Tuning a helical minibinder against rat prolactin-inducible protein homolog

The target is the prolactin-inducible protein homolog from the rat, Rattus norvegicus. The site is a stretch of beta strands and their neighboring loops, offering a mix of charged side chains, aromatic rings and exposed backbone. None of these binders has been made or tested: all structures and outcomes are computed.

Target sequence: QDNETIPQPLLFQLNVPSTPDENQEVDMSLTLQTQYKECLVVKAYLISNTPVDGGFNYIQTRCICNDHPTTLYWTFVVTQTLTFRIMVDIVKDKGICPNNVAVVPISGNRYFTDRTVYVN

Starting minibinder, 82 residues: GPTMEEIRRAYDEKADRVFRRAAEAGASLGDQAALRGLRRSMEDEVEHARDPRAALRILTRRLPLFLEVFRAAMRRRRRRRR

Predicted structure:
Amino acid sequence: QDNETIPQPLLFQLNVPSTPDENQEVDMSLTLQTQYKECLVVKAYLISNTPVDGGFNYIQTRCICNDHPTTLYWTFVVTQTLTFRIMVDIVKDKGICPNNVAVVPISGNRYFTDRTVYVN
Amino acid sequence: GPTMEEIRRAYDEKADRVFRRAAEAGASLGDQAALRGLRRSMEDEVEHARDPRAALRILTRRLPLFLEVFRAAMRRRRRRRR
């Protein structure tokens, strides 16, 4: 409901607090699970129009396999209302999955959704 | 070889030392948040490793990246943004 397309290879569970905590921090998580029997390599990252302090800018590359969900975390500082995009790309990077056994779908390799964190 | 428990304990001790050093040096709140988020992501990946060899392979990849974030935080502290 909160994104334009539900990706067929991946199931998403995104947790972004709507307001920062008492330390002006947002702890967000993204849980991914592949619907494929094979593993996927994903590259996840956040985009905004404004600079964001903390862990916002760190790109995370993970092997996503069918046997368990995978959770990625970002902790960053928000001092004014922030709208940002969460990006997940399925990529060909080597050295991420065991024995480099991973597939890349023919299409549908980029997913995104937007979130807003409100500061009073 | 080491057990999963031994690997986790060694990793936790190293990460805790990094956090203590960053806090004692007065690293910015943003830099400390970055270290916390990266630590949690590493913990998730290691927790789902199938055996100790896989866990060590993950840490060999992830720990250098975590330590580079720490070193960048220390460089910013020395350059005095407060």

The binder's second helix makes most of the initial contacts, with help from the third. Each candidate is built from and compared with the best design so far, called the parent sequence. Mutations always refer to the binder.

Problem: Is the predicted effect of A34V/V69M on affinity enhancing, neutral or detrimental?

Solution: Strongly detrimental. In the parent, A34 on helix 2 rests against target G54, and V69 on helix 3 against target Y58. With both enlarged, the binder has no reliable docked position. Crowding is plausible, though neither mutation can be blamed alone.

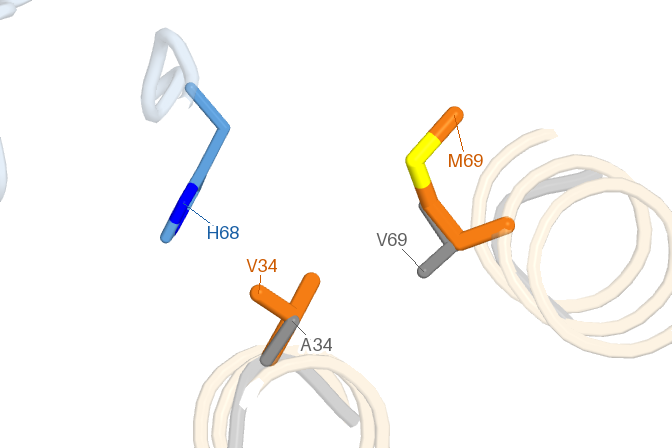
A34V/V69M near target H68, with old side chains in gray, new ones in orange and target residues in blue. Throughout, dashed lines are the polar contacts of just the one model drawn; the text counts only contacts that most of the models share.

Problem: Where does E13A/F19Q/R82Q stand against the parent in predicted binding?

Solution: Ahead, and it becomes the parent sequence. Binder positions 13 and 19 lie in helix 1, and 82 ends the chain. None holds a steady contact with the target before or after, so the contacts do not explain the gain.

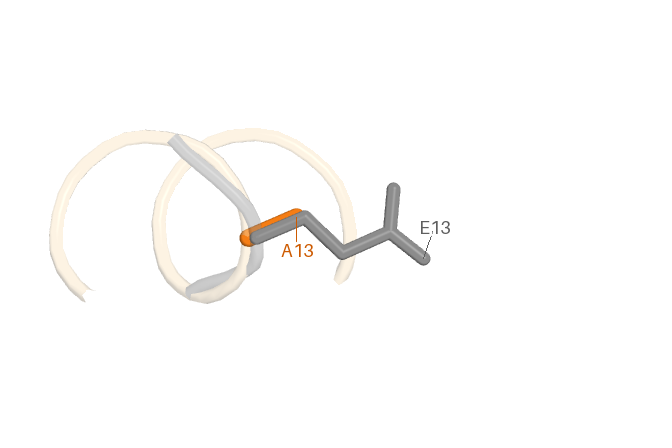
E13A, with no target residue close enough to show.

Problem: Is A34L/R36N predicted to be the better binder?

Solution: No, it is predicted to be far worse. On helix 2, leucine adds bulk where alanine meets target G54, while asparagine removes the charge that pairs with target E25. Either could be why the candidate finds no convincing fit.

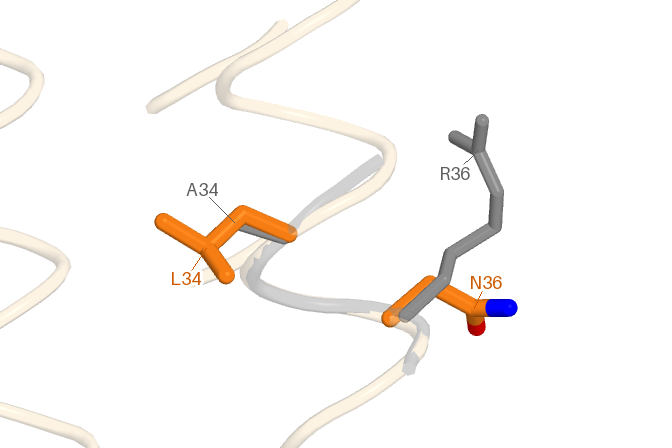
A34L/R36N, with no target residue in range.

Problem: Is R40Y/E45Q/R62D predicted to bind more strongly?

Solution: No, it appears to bind far more weakly, and its placement is uncertain. The parent's R40 and E45 form salt bridges with target D27 and R62, respectively, and both charges disappear. Binder R62 sits near the target's own R62, so reversing its charge might relieve repulsion, but that does not rescue this combination.

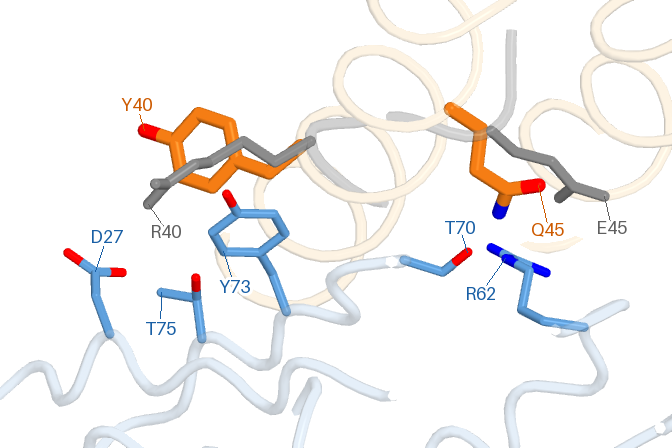
R40Y/E45Q with target D27, R62 and Y73.

Problem: Is predicted binding impaired by G37E/R61Y?

Solution: Yes, severely, and no dependable complex emerges. Binder G37 only grazes target Y73 and T75, but there may be little room for a glutamate side chain. Tyrosine also replaces a helix 3 arginine that hydrogen-bonds to the backbone of target T61 and leans on target I96.

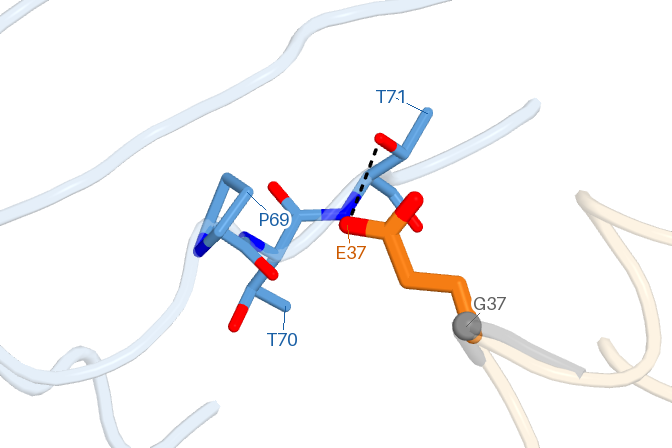
G37E with target P69, T70 and T71.

Problem: Would A34H/E45V strengthen the binder's modelled grip?

Solution: No, the predicted grip is much weaker, with no clear binding arrangement. Histidine puts a ring where alanine meets target G54, and valine cannot reproduce the glutamate's salt bridge to target R62. Both may contribute.

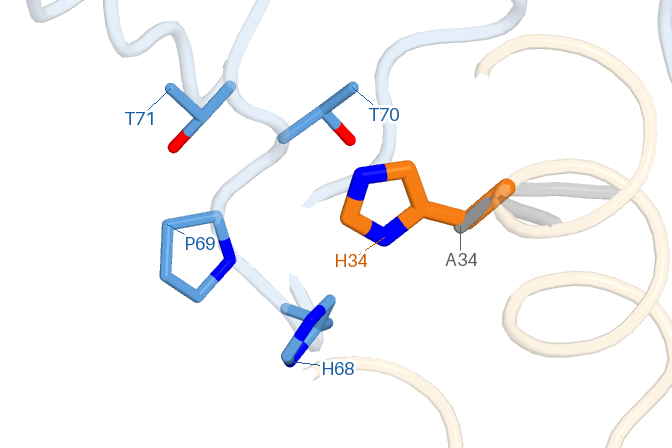
A34H with target H68, P69, T70 and T71.

Problem: Is S28T/Q32R expected to be enhancing, neutral or detrimental for affinity?

Solution: Neutral, so the parent stays. Binder S28, in the loop before helix 2, only brushes target D53, and Q32 has no lasting partner. Neither replacement engages the target steadily, and contact changes elsewhere bring no clear advantage.

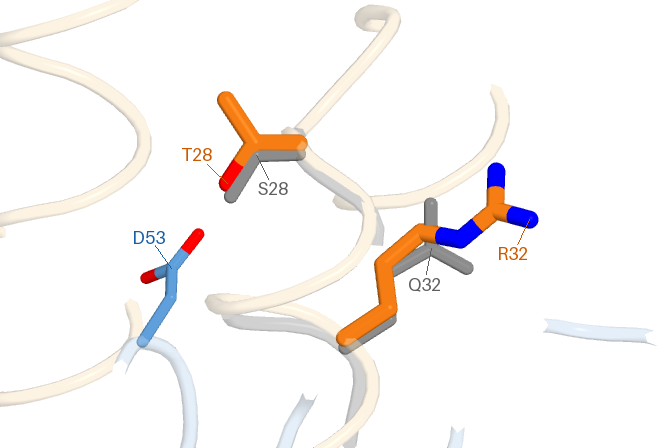
S28T/Q32R with target D53.

Problem: Where does G30S stand against the parent in predicted binding?

Solution: Level with it, and the mutation is not kept. Glycine, early in helix 2, lightly touches the target's D53 to G55 loop. Serine hydrogen-bonds to the backbone of target D53 and contacts target V77, showing that added contacts need not improve a design.

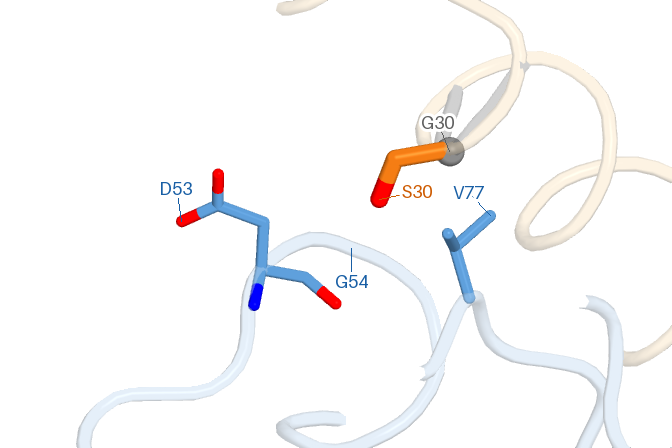
G30S with target D53, G54 and V77.

Problem: Is S41T predicted to be the better binder?

Solution: No, it is predicted to be worse. Binder S41, in helix 2, hydrogen-bonds to the target's Q60 and Y73 backbone. Threonine keeps both bonds and presses against target Q60 and L72, but the salt bridge from binder E45 to target R62 is lost. The extra methyl group may disturb a close fit.

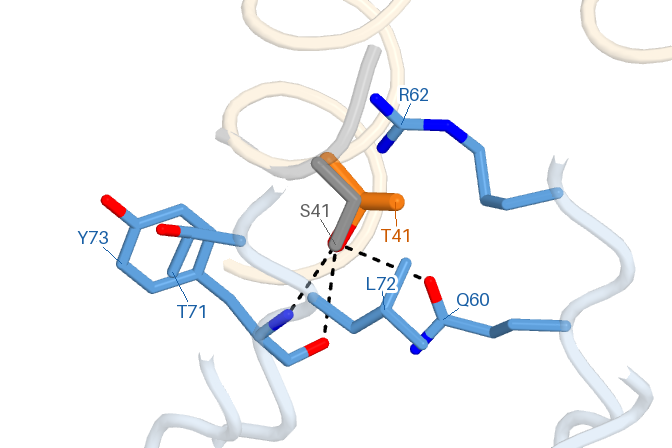
S41T with target Q60, R62, L72 and Y73.

Problem: Is L29R/A34S predicted to bind more strongly?

Solution: Yes, it appears to bind far more strongly, and it becomes the parent sequence. Where leucine hardly reaches the target, R29 hydrogen-bonds to the target's Q24 and N23 backbone and lies against its V77. Binder position 34 trades contact with target G54 for packing and a hydrogen bond at the backbone of target G55. Nearby, binder S28 and G30 gain bonds to target D53.

Serine probably suits this loop because glycines leave their backbone accessible to a short polar side chain, while arginine has the length to reach more distant partners. The two mutations arrive together, however, so the credit cannot be divided.

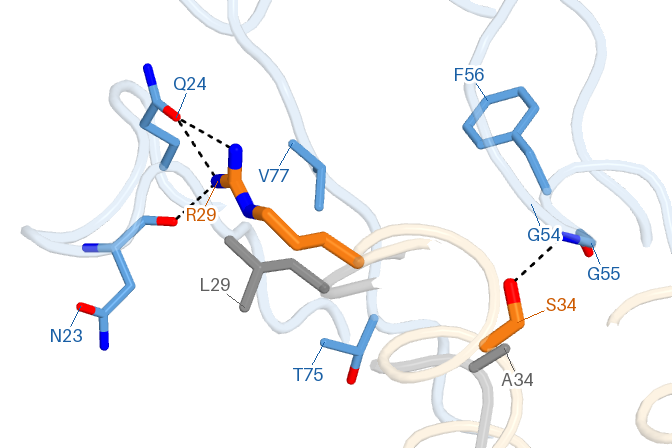
L29R/A34S with target N23, Q24, G54, G55 and V77.

Problem: Is predicted binding impaired by R62Q?

Solution: No, it is enhanced, and this candidate becomes the parent sequence. The helix 3 arginine hydrogen-bonds to target Q60 but holds a positive charge near target R62. Neutral glutamine bonds to the backbone of target T61 instead. It likely helps by removing repulsion while keeping a polar contact.

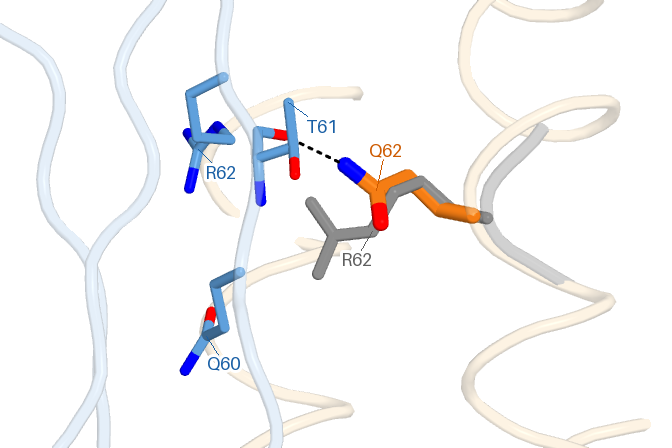
R62Q with target Q60, T61 and R62.

Problem: Would R8K/A10E/A54E strengthen the modelled grip?

Solution: No, predicted binding stays roughly where it was, and the parent is retained. These positions in helices 1 and 3 make no persistent target contact in either version, so the added negative charges have no evident partner across the interface.

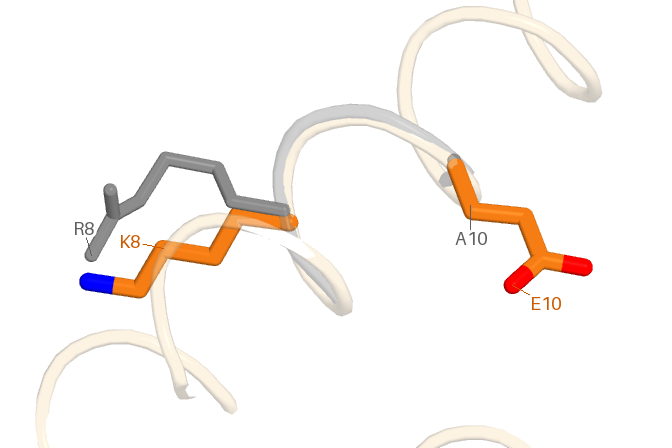
R8K/A10E, with no target residue near enough to draw.

Problem: Is the predicted effect of D31L on affinity enhancing, neutral or detrimental?

Solution: Detrimental. Binder D31 in helix 2 sits near the like-charged target D53, yet it also nestles against target G54 and hydrogen-bonds to the backbone of target G55. Leucine only skims this loop, and binder S34 and L38 lose contacts with target Y58. Removing the repulsion apparently costs more than it returns here.

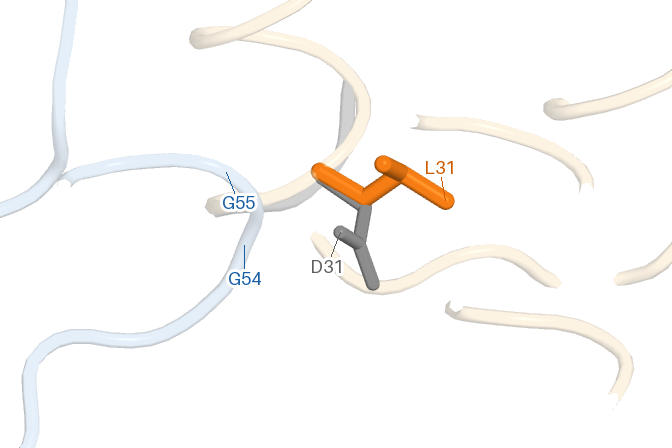
D31L with target G54 and G55.

Problem: Where does S34F stand against the parent in predicted binding?

Solution: Far behind. Phenylalanine gives up serine's bond to target G55 and settles against target Y58, Y73 and W74. The binder shifts, breaking the bonds from its S28 to target D53 and from its R29 to target Q24. The ring seems to fit only at its neighbors' expense.

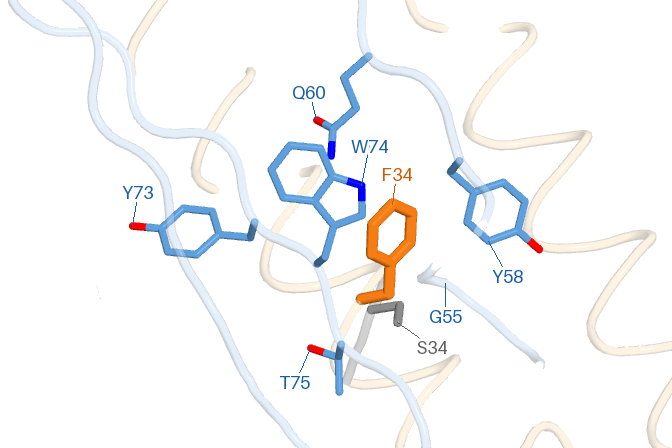
S34F with target G55, Y58, Y73 and W74.

Problem: Is G30L/S34Q/L38W predicted to be the better binder?

Solution: No, it is predicted to be much worse. All three larger helix 2 residues find partners: leucine at target G54 and V77, glutamine at target Y58 and Y73, and tryptophan at target Y58 and R62. But the binder moves, losing the parent's hydrogen bonds to target D53, G55 and Q24. The combined bulk probably prevents the original seating.

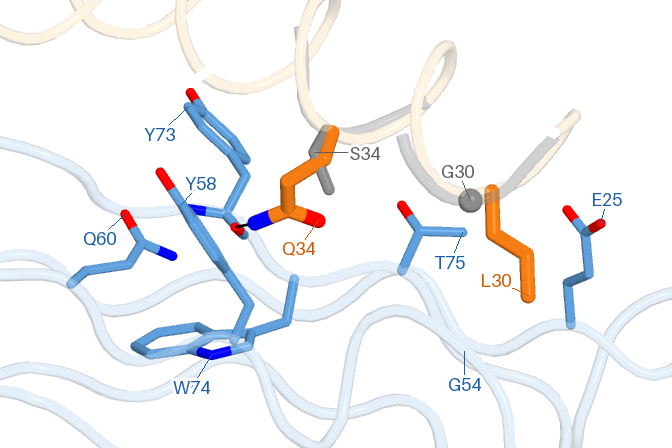
G30L/S34Q with target G54, Y58 and Y73.

Problem: Is S28T/R29L/S41N predicted to bind more strongly?

Solution: No, it appears to bind far more weakly. Threonine preserves the bond to target D53, but leucine cannot make arginine's bonds to target N23 and Q24. Asparagine keeps bonds to target Q60 and Y73 while adding bulk, and binder D31 loses its hold on target G54 and G55. Lost anchoring and crowding are both possible causes.

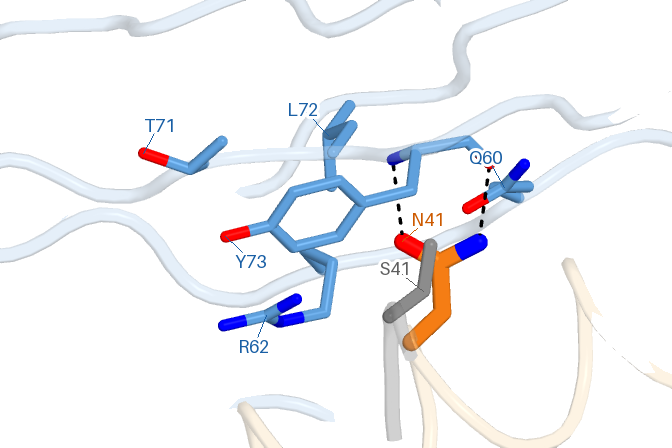
S41N with target Q60, L72 and Y73.

Problem: Is predicted binding impaired by S34R?

Solution: Yes, it is impaired. Arginine bonds to the target backbone at G54 instead of G55 and still touches target Y58, but binder D31 loses its contacts with both glycines. A flexible side chain may be easier to accommodate than phenylalanine, yet it still seems too large for this spot.

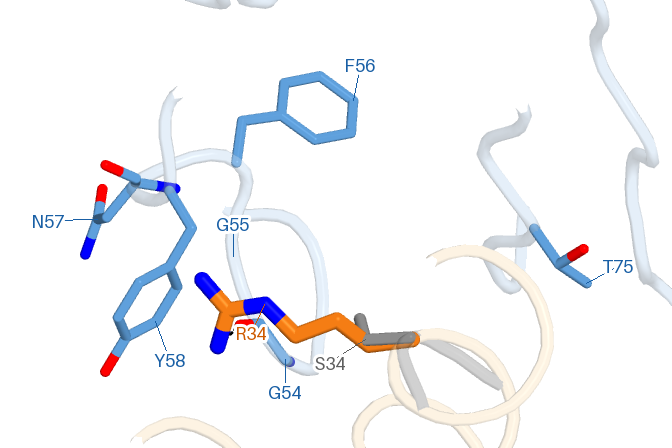
S34R with target G54, G55 and Y58.

Problem: Would D44Y/R57M strengthen the modelled grip?

Solution: No, the predicted grip weakens. Binder D44 in helix 2 forms a salt bridge with target R62 and bonds to the backbone of target T71. Tyrosine reaches the target's P69 backbone and lies along its T70, T71 and Y73, which may not repay the lost charge pair. In helix 3, methionine gives up only a faint contact with target P98, though its effect is not isolated.

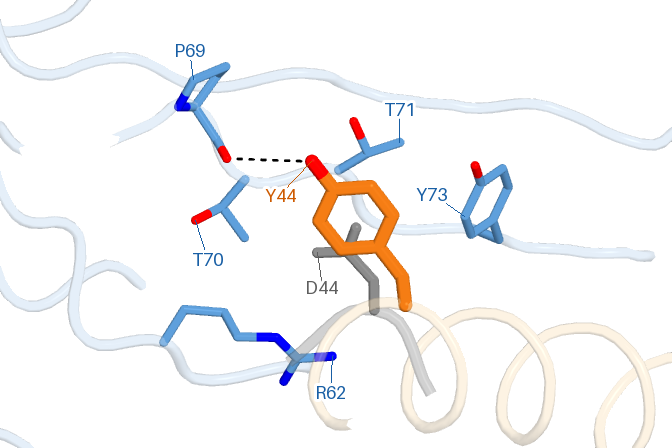
D44Y with target R62, P69, T70, T71 and Y73.

Problem: Is A33E/L38A/E45L expected to be enhancing, neutral or detrimental for affinity?

Solution: Strongly detrimental, leaving no trustworthy docked structure. Along helix 2, glutamate adds charge where alanine meets target T75, alanine shortens the leucine resting on target Y58 and Q60, and leucine removes the salt bridge to target R62. Any of these could contribute.

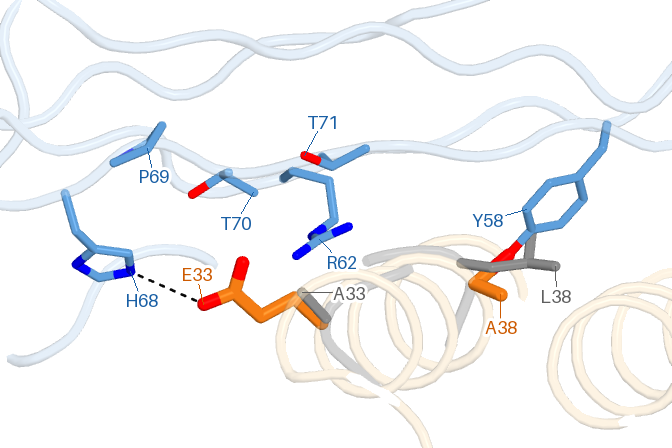
A33E/L38A with target Y58, R62 and H68 through T71.

The best design overall is the R62Q candidate, which carries E13A/F19Q/L29R/A34S/R62Q/R82Q relative to the start. It is predicted to bind far better than the starting design, and its interface is modelled with confidence.

Final sequence: GPTMEEIRRAYDAKADRVQRRAAEAGASRGDQASLRGLRRSMEDEVEHARDPRAALRILTRQLPLFLEVFRAAMRRRRRRRQ

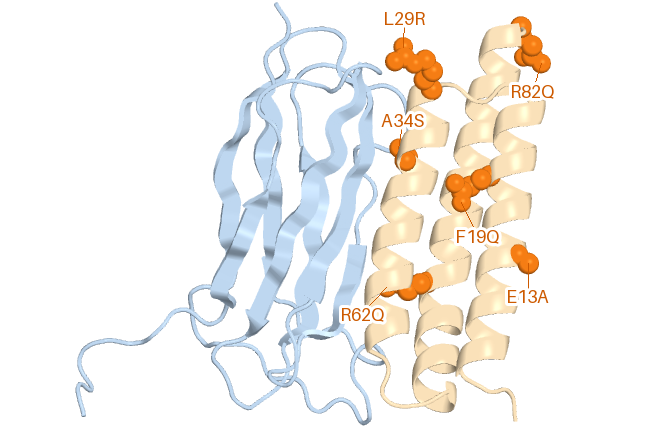
The final complex, with the target in pale blue, the binder in pale orange and side chains that differ from the start as orange spheres.

The predictions favor a binder whose second helix lies close to the target, with small side chains where the fit appears tight. Serine at binder position 34 bonds to the target's glycine loop, and serine at 41 links target Q60 and Y73. Around them, binder S28 and D31 hold the target's D53 to G55 loop, R29 reaches target N23 and Q24, and the nonpolar L38 and V69 rest on target Y58.

They also favor matching charges: acidic binder residues at 44 and 45 for target R62, a neutral polar residue at binder position 62, and arginine at 36 for target E25. The preferences at binder positions 31, 34, 41 and 62 are backed by single mutations, while the others rest on contacts and combined changes. On these predictions, avoid enlarging binder residue 34 or 41, placing positive charge beside target R62, or trading established hydrogen bonds and salt bridges for hydrophobic bulk.